The target was ribosomal RNA large subunit methyltransferase E from the Asgard group, possibly a single domain of it.

Target sequence: MITLSADPYAKKARASGFRSRAAYKLFEINDKFVIFKKGQQIIDLGASPGGWSQVASRKIGSNGLVIAIDKAYIQEFKEKNIVIEFQDIFKKDLDTFLLENYGKSDVLISDCAPNISGNYDQDHSIQSMLAQRAFELSQCVLYMGGSFVCKIFQGSETQEFVKSVKERFRTVKLFKPKSSRKQSSEIYLIARDFISDSE

Starting nanobody, numbered sequentially along the chain: EVQLLESGGGLVQPGGSLRLSCAASGFTFSLANMYWVRQAPGKGPEWVSTIYYDGSQTYYADSVKGRFTISRDNSKNTLYLQMNSLRAEDTAVYYCAKPKPNSGRRLILYRGQGTLVTVSS

The predicted pose of the binder on its target:
């Protein structure tokens, strides 16, 4: 067995801090719910530019792994426990790809959002599709007991989504970080203790 | 069980070419990212090249860029490395490798037995 140093694509990473203000939202979430633990494997869906991946990397320590997934460009990371996968989150075989290359994970996080059009129904429909896809993937790739964190937009579809997630996770909470803009409908769903199907 | 069987190594003069092959079995080859790694005598392992599971992206170490080409045939479960313009410093045992799931902070790779490439006048 050959052990290689961190992701070979990391060499050009240049970071002077966190890549986006979204990082502070995840700090707040983890402070309240303690999602991350040392040594975990984390999937970050829609990771570009990489702020959430950086937060997760710090919290899980050098013996953990973050898998940063986006079809958009992600600048190489200085952090050696982050790997980048250029993949569309809607690709139907993404779950089997992740299992074959990385195995099951402890936490799946998603800060995916549409480009805001200003049309309420359109923006909320797209957000629902992104959230549903993230939930679908979480059920495939998480260990029993794993956690799922997902951006959603509060709206008419929120209660149905929460109900669906409650069927598969023992605890589900909604949380609006202080670092979120007050007028935004964004809120985060935090699901813990995944109820895995028998393997 | 994961099996990786490298072949195609040998003795070649500087400036020459070789094509390495790796026969893979025991996993879903078409869904695995694949790697070539080499180890020169008395040195640690060195990453050479990466190819995505579907062949859509390839990456190379600076020392081999422009001279080596990684490819794969998913219908034959085979990984390749075309090595051109070989130099003495390319002398090494070459390994085909795939990620070991849940190996922690770093990708730990399954590898084969390797194939020796010797570049000498």
């Amino acid at each position: 067995m050959i052990t290689l140093s961190a992701d070979p694509y990391a060499k050009k990473a240049r970071a002077s801090g966190f890549r986006s203000r979204a990082a502070y939202k995840l700090f707040e979430i983890n402070d309240k719910f303690v999602i991350f633990k040392k040594g975990q494997q984390i999937i970050d869906l829609g990771a570009s530019p990489g702020g959430w991946s950086q937060v997760a990397s710090r919290k899980i320590g050098s013996n953990g792994l973050v898998i940063a997934i986006d079809k958009a460009y992600i600048q190489e990371f200085k952090e050696k426990n982050i790997v980048i996968e250029f993949q569309d989150i809607f690709k139907k075989d993404l779950d089997t790809f992740l299992l074959e290359n990385y195995g099951k994970s402890d936490v799946l996080i998603s800060d995916c959002a549409p480009n805001i059009s200003g049309n309420y129904d359109q923006d909320h429909s797209i957000q629902s599709m992104l959230a549903q896809r993230a939930f679908e993937l979480s059920q495939c790739v998480l260990y029993m007991g794993g956690s799922f964190v997902c951006k959603i937009f509060q709206g008419s579809e929120t209660q149905e989504f929460v109900k669906s997630v409650k069927e598969r996770f023992r605890t589900v909470k909604l949380f609006k970080p202080k670092s979120s803009r007050k007028q935004s409908s964004e809120i985060y769903l935090i699901a813990r203790d995944f109820i895995s199907d028998s393997e | 069980e994961v099996q990786l069987l490298e072949s195609g190594g040998g003795l070649v003069q500087p400036g020459g070419s070789l094509r390495l092959s790796c026969a893979a079995s025991g996993f879903t080859f078409s869904l695995a990212n694949m790697y070539w790694v080499r180890q020169a005598p008395g040195k640690g392992p060195e990453w050479v090249s990466t190819i995505y599971y579907d062949g859509s992206q390839t990456y190379y170490a600076d020392s081999v860029k422009g001279r080596f080409t990684i490819s794969r045939d998913n219908s034959k479960n085979t990984l390749y490395l075309q090595m051109n313009s070989l130099r003495a410093e390319d002398t090494a045992v070459y390994y085909c490798a795939k990620p070991k799931p849940n190996s922690g902070r770093r990708l730990i790779l399954y590898r084969g037995q390797g194939t020796l490439v010797t570049v000498s006048s």

All structures and binding outcomes described here were computed predictions, and none was measured in an experiment.

## Mutant 1: p.Asn33Tyr

The starting nanobody had no reliable placement on the target, so Asn33, in its first binding loop (CDR1), had no assignable contacts. With p.Asn33Tyr, predicted binding was much stronger, and this became the best design so far.

Tyr33 lay against target Glu85, Phe97 and Asn101, hydrogen-bonding to Glu85 and, through its backbone, to Asn101. A large ring tipped with a hydroxyl probably suited this partly aromatic, partly polar patch.

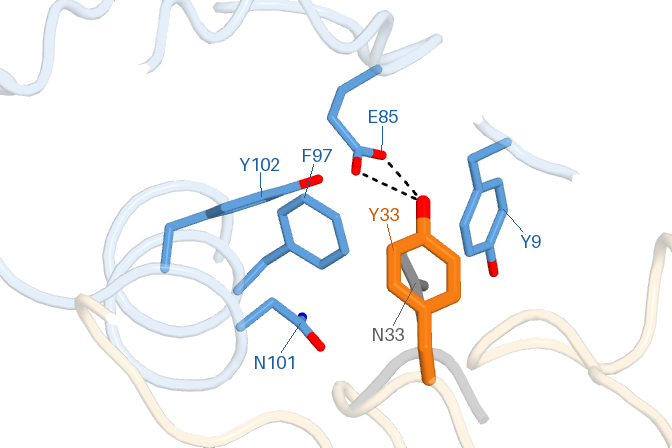
The p.Asn33Tyr site, with the old side chain in gray, the new one in orange, and target residues including Glu85, Phe97 and Asn101 in blue. Each close-up shows one of several predicted models, with close polar atoms joined by dashes; the text follows the consensus of the predictions, so the two can differ.

## Mutant 2: p.Leu109Glu

In the binder's CDR3, p.Leu109Glu replaced a leucine that had no consistent target contact. Predicted binding became much weaker, and leucine stayed.

The nanobody could no longer be placed with confidence. No lost contact explained this, although a negative charge may have been poorly tolerated near the target's hydrophobic N-terminal residues.

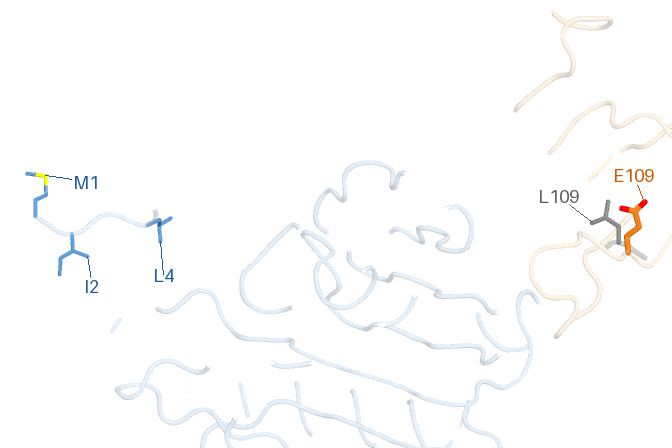
The p.Leu109Glu site with target Met1, Ile2 and Leu4.

## Mutant 3: p.Lys100Ser

Binder Lys100, also in CDR3, likewise lacked a steady partner on the target. Shortening it with p.Lys100Ser gave weaker predicted binding, so the mutation was dropped.

Serine found no partner either, leaving the difference unexplained by the contacts.

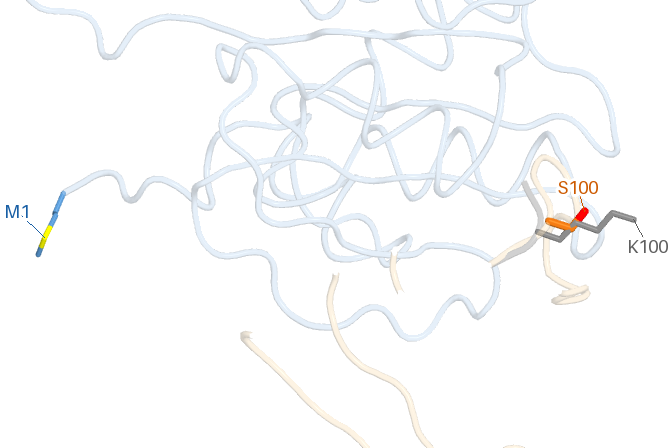
The p.Lys100Ser site with target Met1.

## Mutant 4: p.Arg105Asn

The mutation p.Arg105Asn exchanged a CDR3 arginine, which rested against target Asn81, for a smaller, neutral residue. Predicted binding was essentially unchanged, and the best design so far kept arginine.

Asn105 still touched target Asn81 and added a hydrogen bond to the backbone of target Ser62. The positive charge therefore seemed dispensable. An extra hydrogen bond often brings little, since both partners must give up bonds to water.

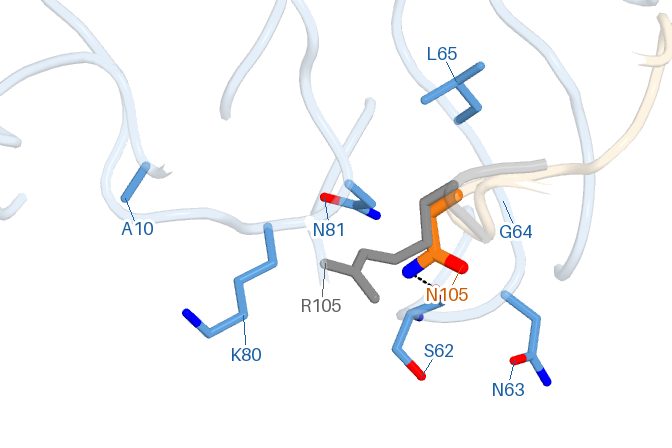
The p.Arg105Asn site with target residues including Ser62 and Asn81.

## Mutant 5: p.Tyr35Trp

Tyr35 in CDR1 had no persistent contact with the target when p.Tyr35Trp enlarged its ring. The result was much weaker predicted binding, and tyrosine was retained.

No dependable binding pose emerged. The bulkier indole may not have fitted, but the contacts offered no direct explanation.

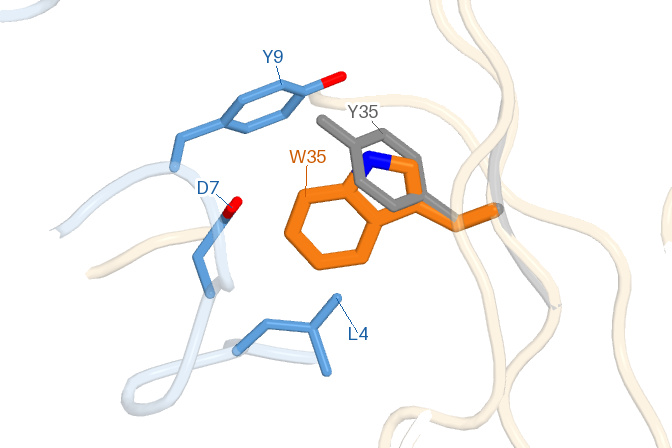
The p.Tyr35Trp mutant laid onto the earlier design's pose, with target Leu4, Asp7 and Tyr9.

## Mutant 6: p.Thr28His + p.Pro99Arg

Two loops changed in p.Thr28His + p.Pro99Arg. Thr28 in CDR1 sat against target Thr96 and Glu100, with its backbone hydrogen-bonded to the latter, while Pro99 in CDR3 only grazed target Glu100 and Asn101. Together the mutations strengthened predicted binding, and both were carried forward.

His28 preserved threonine's contacts and added a hydrogen bond to target Glu100. Arg99 bonded to the backbone of target Asn101 and leaned on target Tyr102. Binder Phe27 and Lys98 also settled against target Glu100. A closer fit around this helix end plausibly helped, though neither mutation was tested alone.

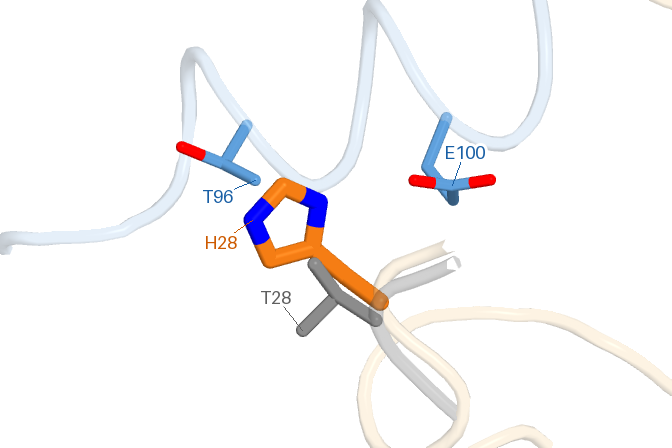
The p.Thr28His site with target Thr96 and Glu100.

## Mutant 7: p.Leu31Glu

Leu31 in CDR1 contacted target Asp93, Thr96 and Phe97, and its backbone hydrogen-bonded to target Asn101. After p.Leu31Glu, predicted binding was far weaker, so leucine remained.

The mutant had no reliable pose. Glutamate probably removed useful hydrophobic packing while bringing a negative charge close to target Asp93 and Glu100.

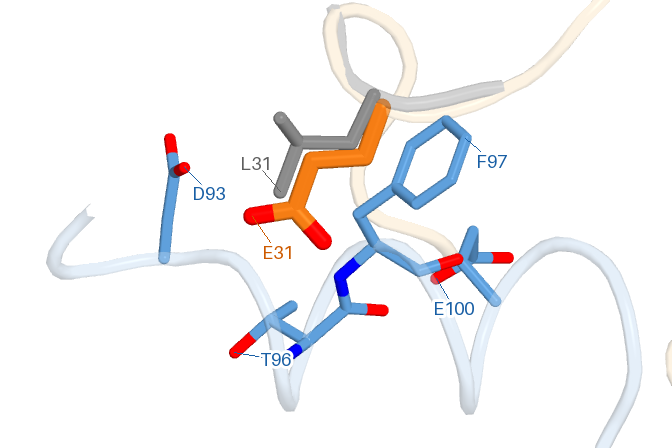
The p.Leu31Glu mutant laid onto the earlier design's pose, with target Asp93, Thr96, Phe97 and Glu100.

## Mutant 8: p.Gly104Tyr + p.Arg105Met + p.Leu109Phe

The combination p.Gly104Tyr + p.Arg105Met + p.Leu109Phe altered CDR3. Beforehand, Gly104 brushed target Leu65, Arg105 rested on target Asn81, and Leu109 had no steady partner. Predicted binding was stronger, making this the best design so far.

The nanobody shifted on the target. Tyr104 packed against target Leu65, Val83 and Tyr102, and Met105 against target Leu65 and Asn81. Phe109 met target Leu4 and formed a hydrogen bond between its backbone and that of target Ile2. Meanwhile, binder Arg99 lost its contacts with target Asn101 and Tyr102. Added hydrophobic packing may have outweighed that loss, but the gain belonged to the mutations as a set.

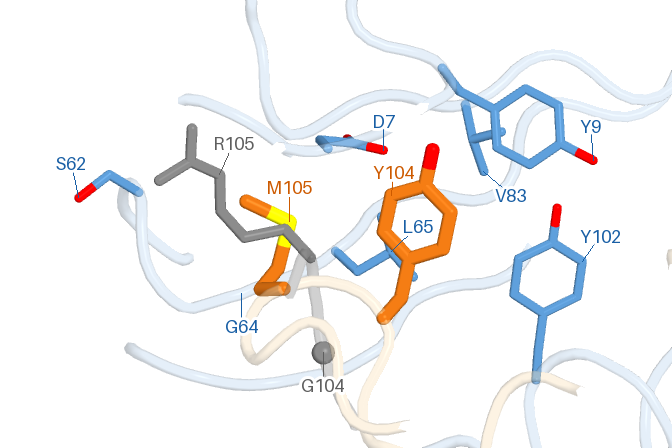
The p.Gly104Tyr + p.Arg105Met sites, with the old binder laid onto the new pose and target residues including Leu65, Val83 and Tyr102.

## Mutant 9: p.Tyr104Arg

With p.Tyr104Arg, a flexible, charged side chain replaced the binder ring that covered target Leu65, Val83 and Tyr102. This weakened predicted binding and was not adopted.

Arg104 instead touched target Gln41 and formed a salt bridge with target Asp106. Binder Arg99 regained target Tyr102, but binder Met105 lost target Leu65. The new interactions apparently did not repay the loss of nonpolar packing.

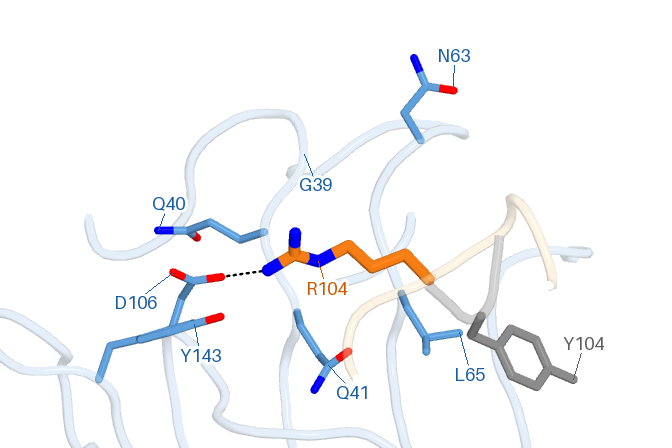
The p.Tyr104Arg site with target residues including Gln41, Leu65 and Asp106.

## Mutant 10: p.Tyr104Leu

The same binder tyrosine, lying on target Leu65, Val83 and Tyr102, became aliphatic in p.Tyr104Leu. Predicted binding came out much weaker, and tyrosine again stayed.

Leu104 reached target Tyr9 and Leu65, but not Val83 or Tyr102. Hydrophobicity alone seemed insufficient, suggesting that the length and flat face of tyrosine mattered.

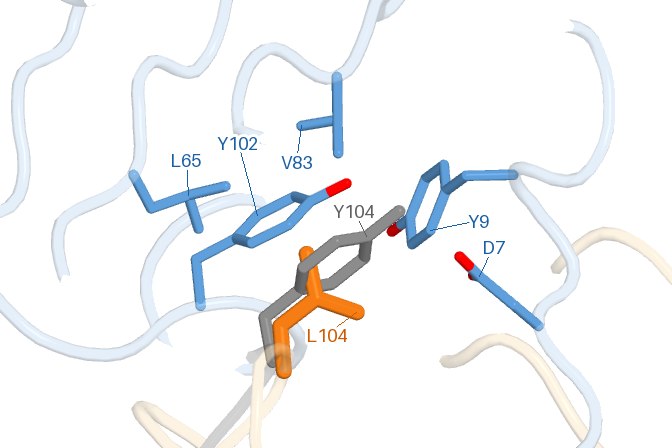
The p.Tyr104Leu site with target residues including Tyr9, Leu65, Val83 and Tyr102.

## Mutant 11: p.Lys98His + p.Arg99Asn + p.Lys100Met

A basic stretch of CDR3 was replaced in p.Lys98His + p.Arg99Asn + p.Lys100Met. Lys98 had packed against target Glu100, forming a salt bridge with it and a hydrogen bond to its backbone. By this stage, Arg99 formed a salt bridge with target Asp7, and Lys100 touched target Met1. The mutant showed far weaker predicted binding and was set aside.

It could not be docked confidently. Losing the positive partners of acidic target residues was a likely cause, although this mutant could not separate the individual effects.

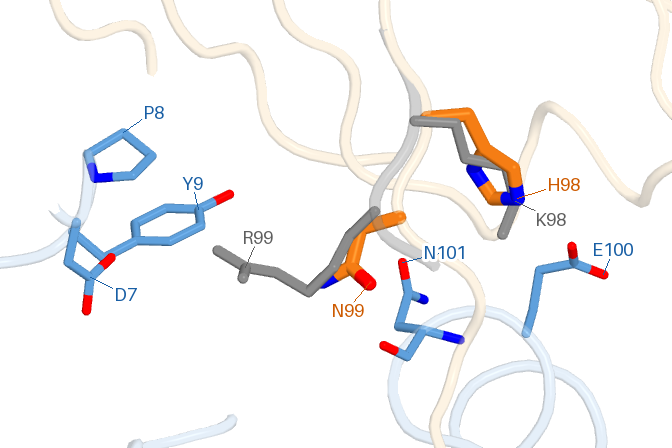
The p.Lys98His + p.Arg99Asn sites laid onto the earlier design's pose, with target residues including Asp7 and Glu100.

## Mutant 12: p.Asn102Thr

The mutation p.Asn102Thr changed a CDR3 asparagine that hydrogen-bonded to target Tyr143 and to the backbones of target Tyr102 and Lys104. It also touched target Gly103 and paired backbone to backbone with target Tyr102. Much weaker predicted binding followed, and asparagine was kept.

Thr102 only skimmed target Tyr102. Its neighbors loosened too: binder Tyr104 left target Val83 and Tyr102, and binder Met105 left target Asn81. The asparagine amide probably anchored the loop in a way that shorter, branched threonine could not.

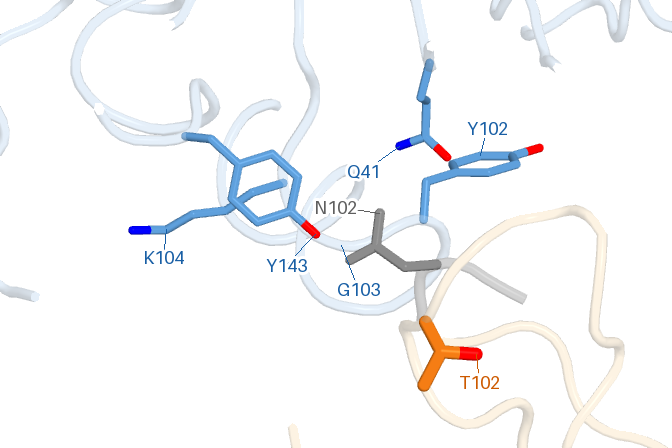
The p.Asn102Thr site with target residues including Tyr102, Gly103, Lys104 and Tyr143.

## Mutant 13: p.Ala32Ser + p.Met105Arg + p.Ile108Glu

Before p.Ala32Ser + p.Met105Arg + p.Ile108Glu, Ala32 in CDR1 lightly touched target Glu100 and Asn101. In CDR3, Met105 lay on target Leu65 and Asn81, and Ile108 grazed target Met1, Ile2 and Thr3. Predicted binding was weaker, so none of these mutations was kept.

The pose moved. Ser32 remained marginal, Glu108 had no lasting contact, and Arg105 traded methionine's packing for a hydrogen bond to the backbone of target Ser62. Reduced hydrophobic contact may have contributed, but no single mutation could be blamed.

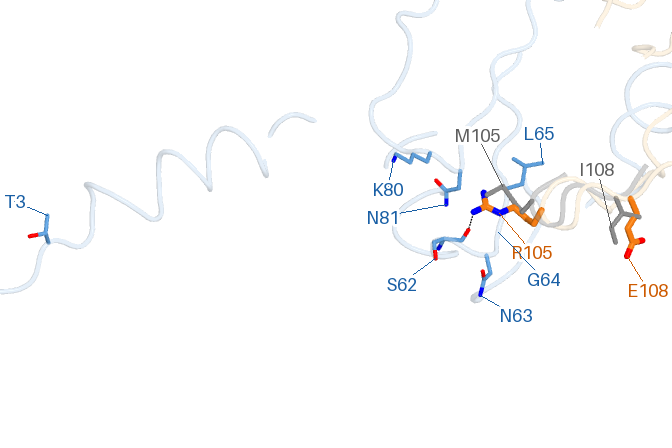
The p.Met105Arg + p.Ile108Glu sites with target residues including Thr3, Ser62, Leu65 and Asn81.

## Mutant 14: p.Phe27Tyr + p.Tyr53His + p.Lys100Pro

Each binding loop changed in p.Phe27Tyr + p.Tyr53His + p.Lys100Pro. Phe27 in CDR1 had touched target Glu100, Tyr53 in CDR2 had hydrogen-bonded to target Gln87 and rested on target Phe97, and Lys100 in CDR3 had met target Met1. Predicted binding weakened sharply, leaving the best design so far unchanged.

Tyr27 still touched target Glu100. His53 kept target Phe97 but lost the hydrogen bond, and Pro100 had no steady contact. Histidine's shorter reach or proline's constraint on the backbone could have been responsible, and their effects were not separated.

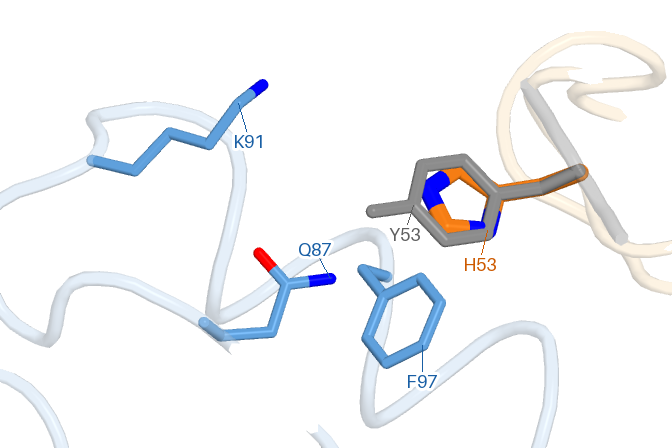
The p.Tyr53His site with target Gln87, Lys91 and Phe97.

## Mutant 15: p.Lys98His

Here p.Lys98His was made alone, replacing the CDR3 lysine that held target Glu100 through packing, a salt bridge and a bond to its backbone. Predicted binding was much weaker, and lysine stayed.

No reliable pose remained. Histidine, shorter and mostly uncharged at neutral pH, probably could not sustain those interactions. This mutation could thus have sufficed for the outcome of mutant 11, without showing that the accompanying changes were harmless.

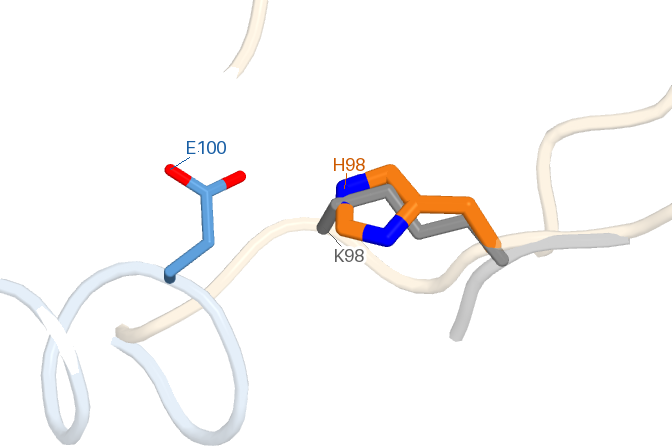
The p.Lys98His mutant laid onto the earlier design's pose, with target Glu100.

## What the predictions favored

The best design overall was mutant 8, carrying p.Thr28His + p.Asn33Tyr + p.Pro99Arg + p.Gly104Tyr + p.Arg105Met + p.Leu109Phe. Its interface was confidently modelled, and its predicted binding was much stronger than that of the starting nanobody.

Final sequence: EVQLLESGGGLVQPGGSLRLSCAASGFHFSLAYMYWVRQAPGKGPEWVSTIYYDGSQTYYADSVKGRFTISRDNSKNTLYLQMNSLRAEDTAVYYCAKRKPNSYMRLIFYRGQGTLVTVSS

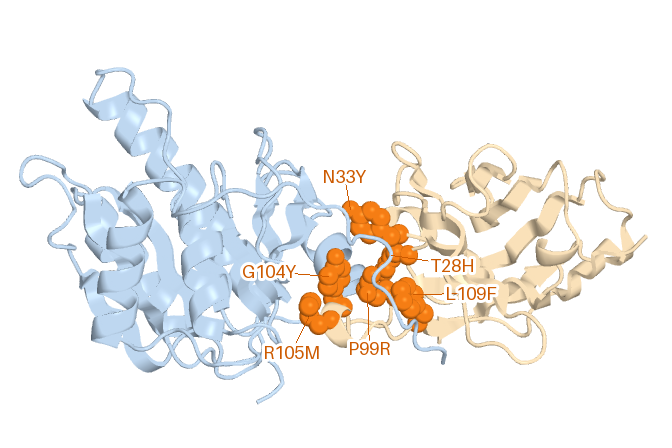
The whole final complex, with the target in pale blue, the binder in pale orange, and side chains that differ from the start as orange spheres.

Around the target helix spanning Thr96 to Tyr102, the predictions favored a binder with tyrosine at 33, hydrophobic leucine at 31, and a long, positive lysine at 98 facing target Glu100. In CDR3, they also favored the hydrogen-bonding amide of Asn102 and the ring of Tyr104 across target Leu65, Val83 and Tyr102. Single mutations supported each of these choices, whereas binder His28, Tyr53, Arg99, Met105 and Phe109 were supported only in combinations.

The target's N-terminal segment offered a further surface. Binder Leu107 and Phe109 paired with its backbone, while binder Tyr35 and framework residues Val37, Pro45 and Trp47 packed against it, suggesting a preference for nonpolar side chains there.

The predictions disfavored glutamate at binder positions 31 and 109, histidine at 98, threonine at 102, and arginine or leucine at 104. They also disfavored tryptophan at 35 and serine at 100, so a residue without steady contacts was not necessarily free to change.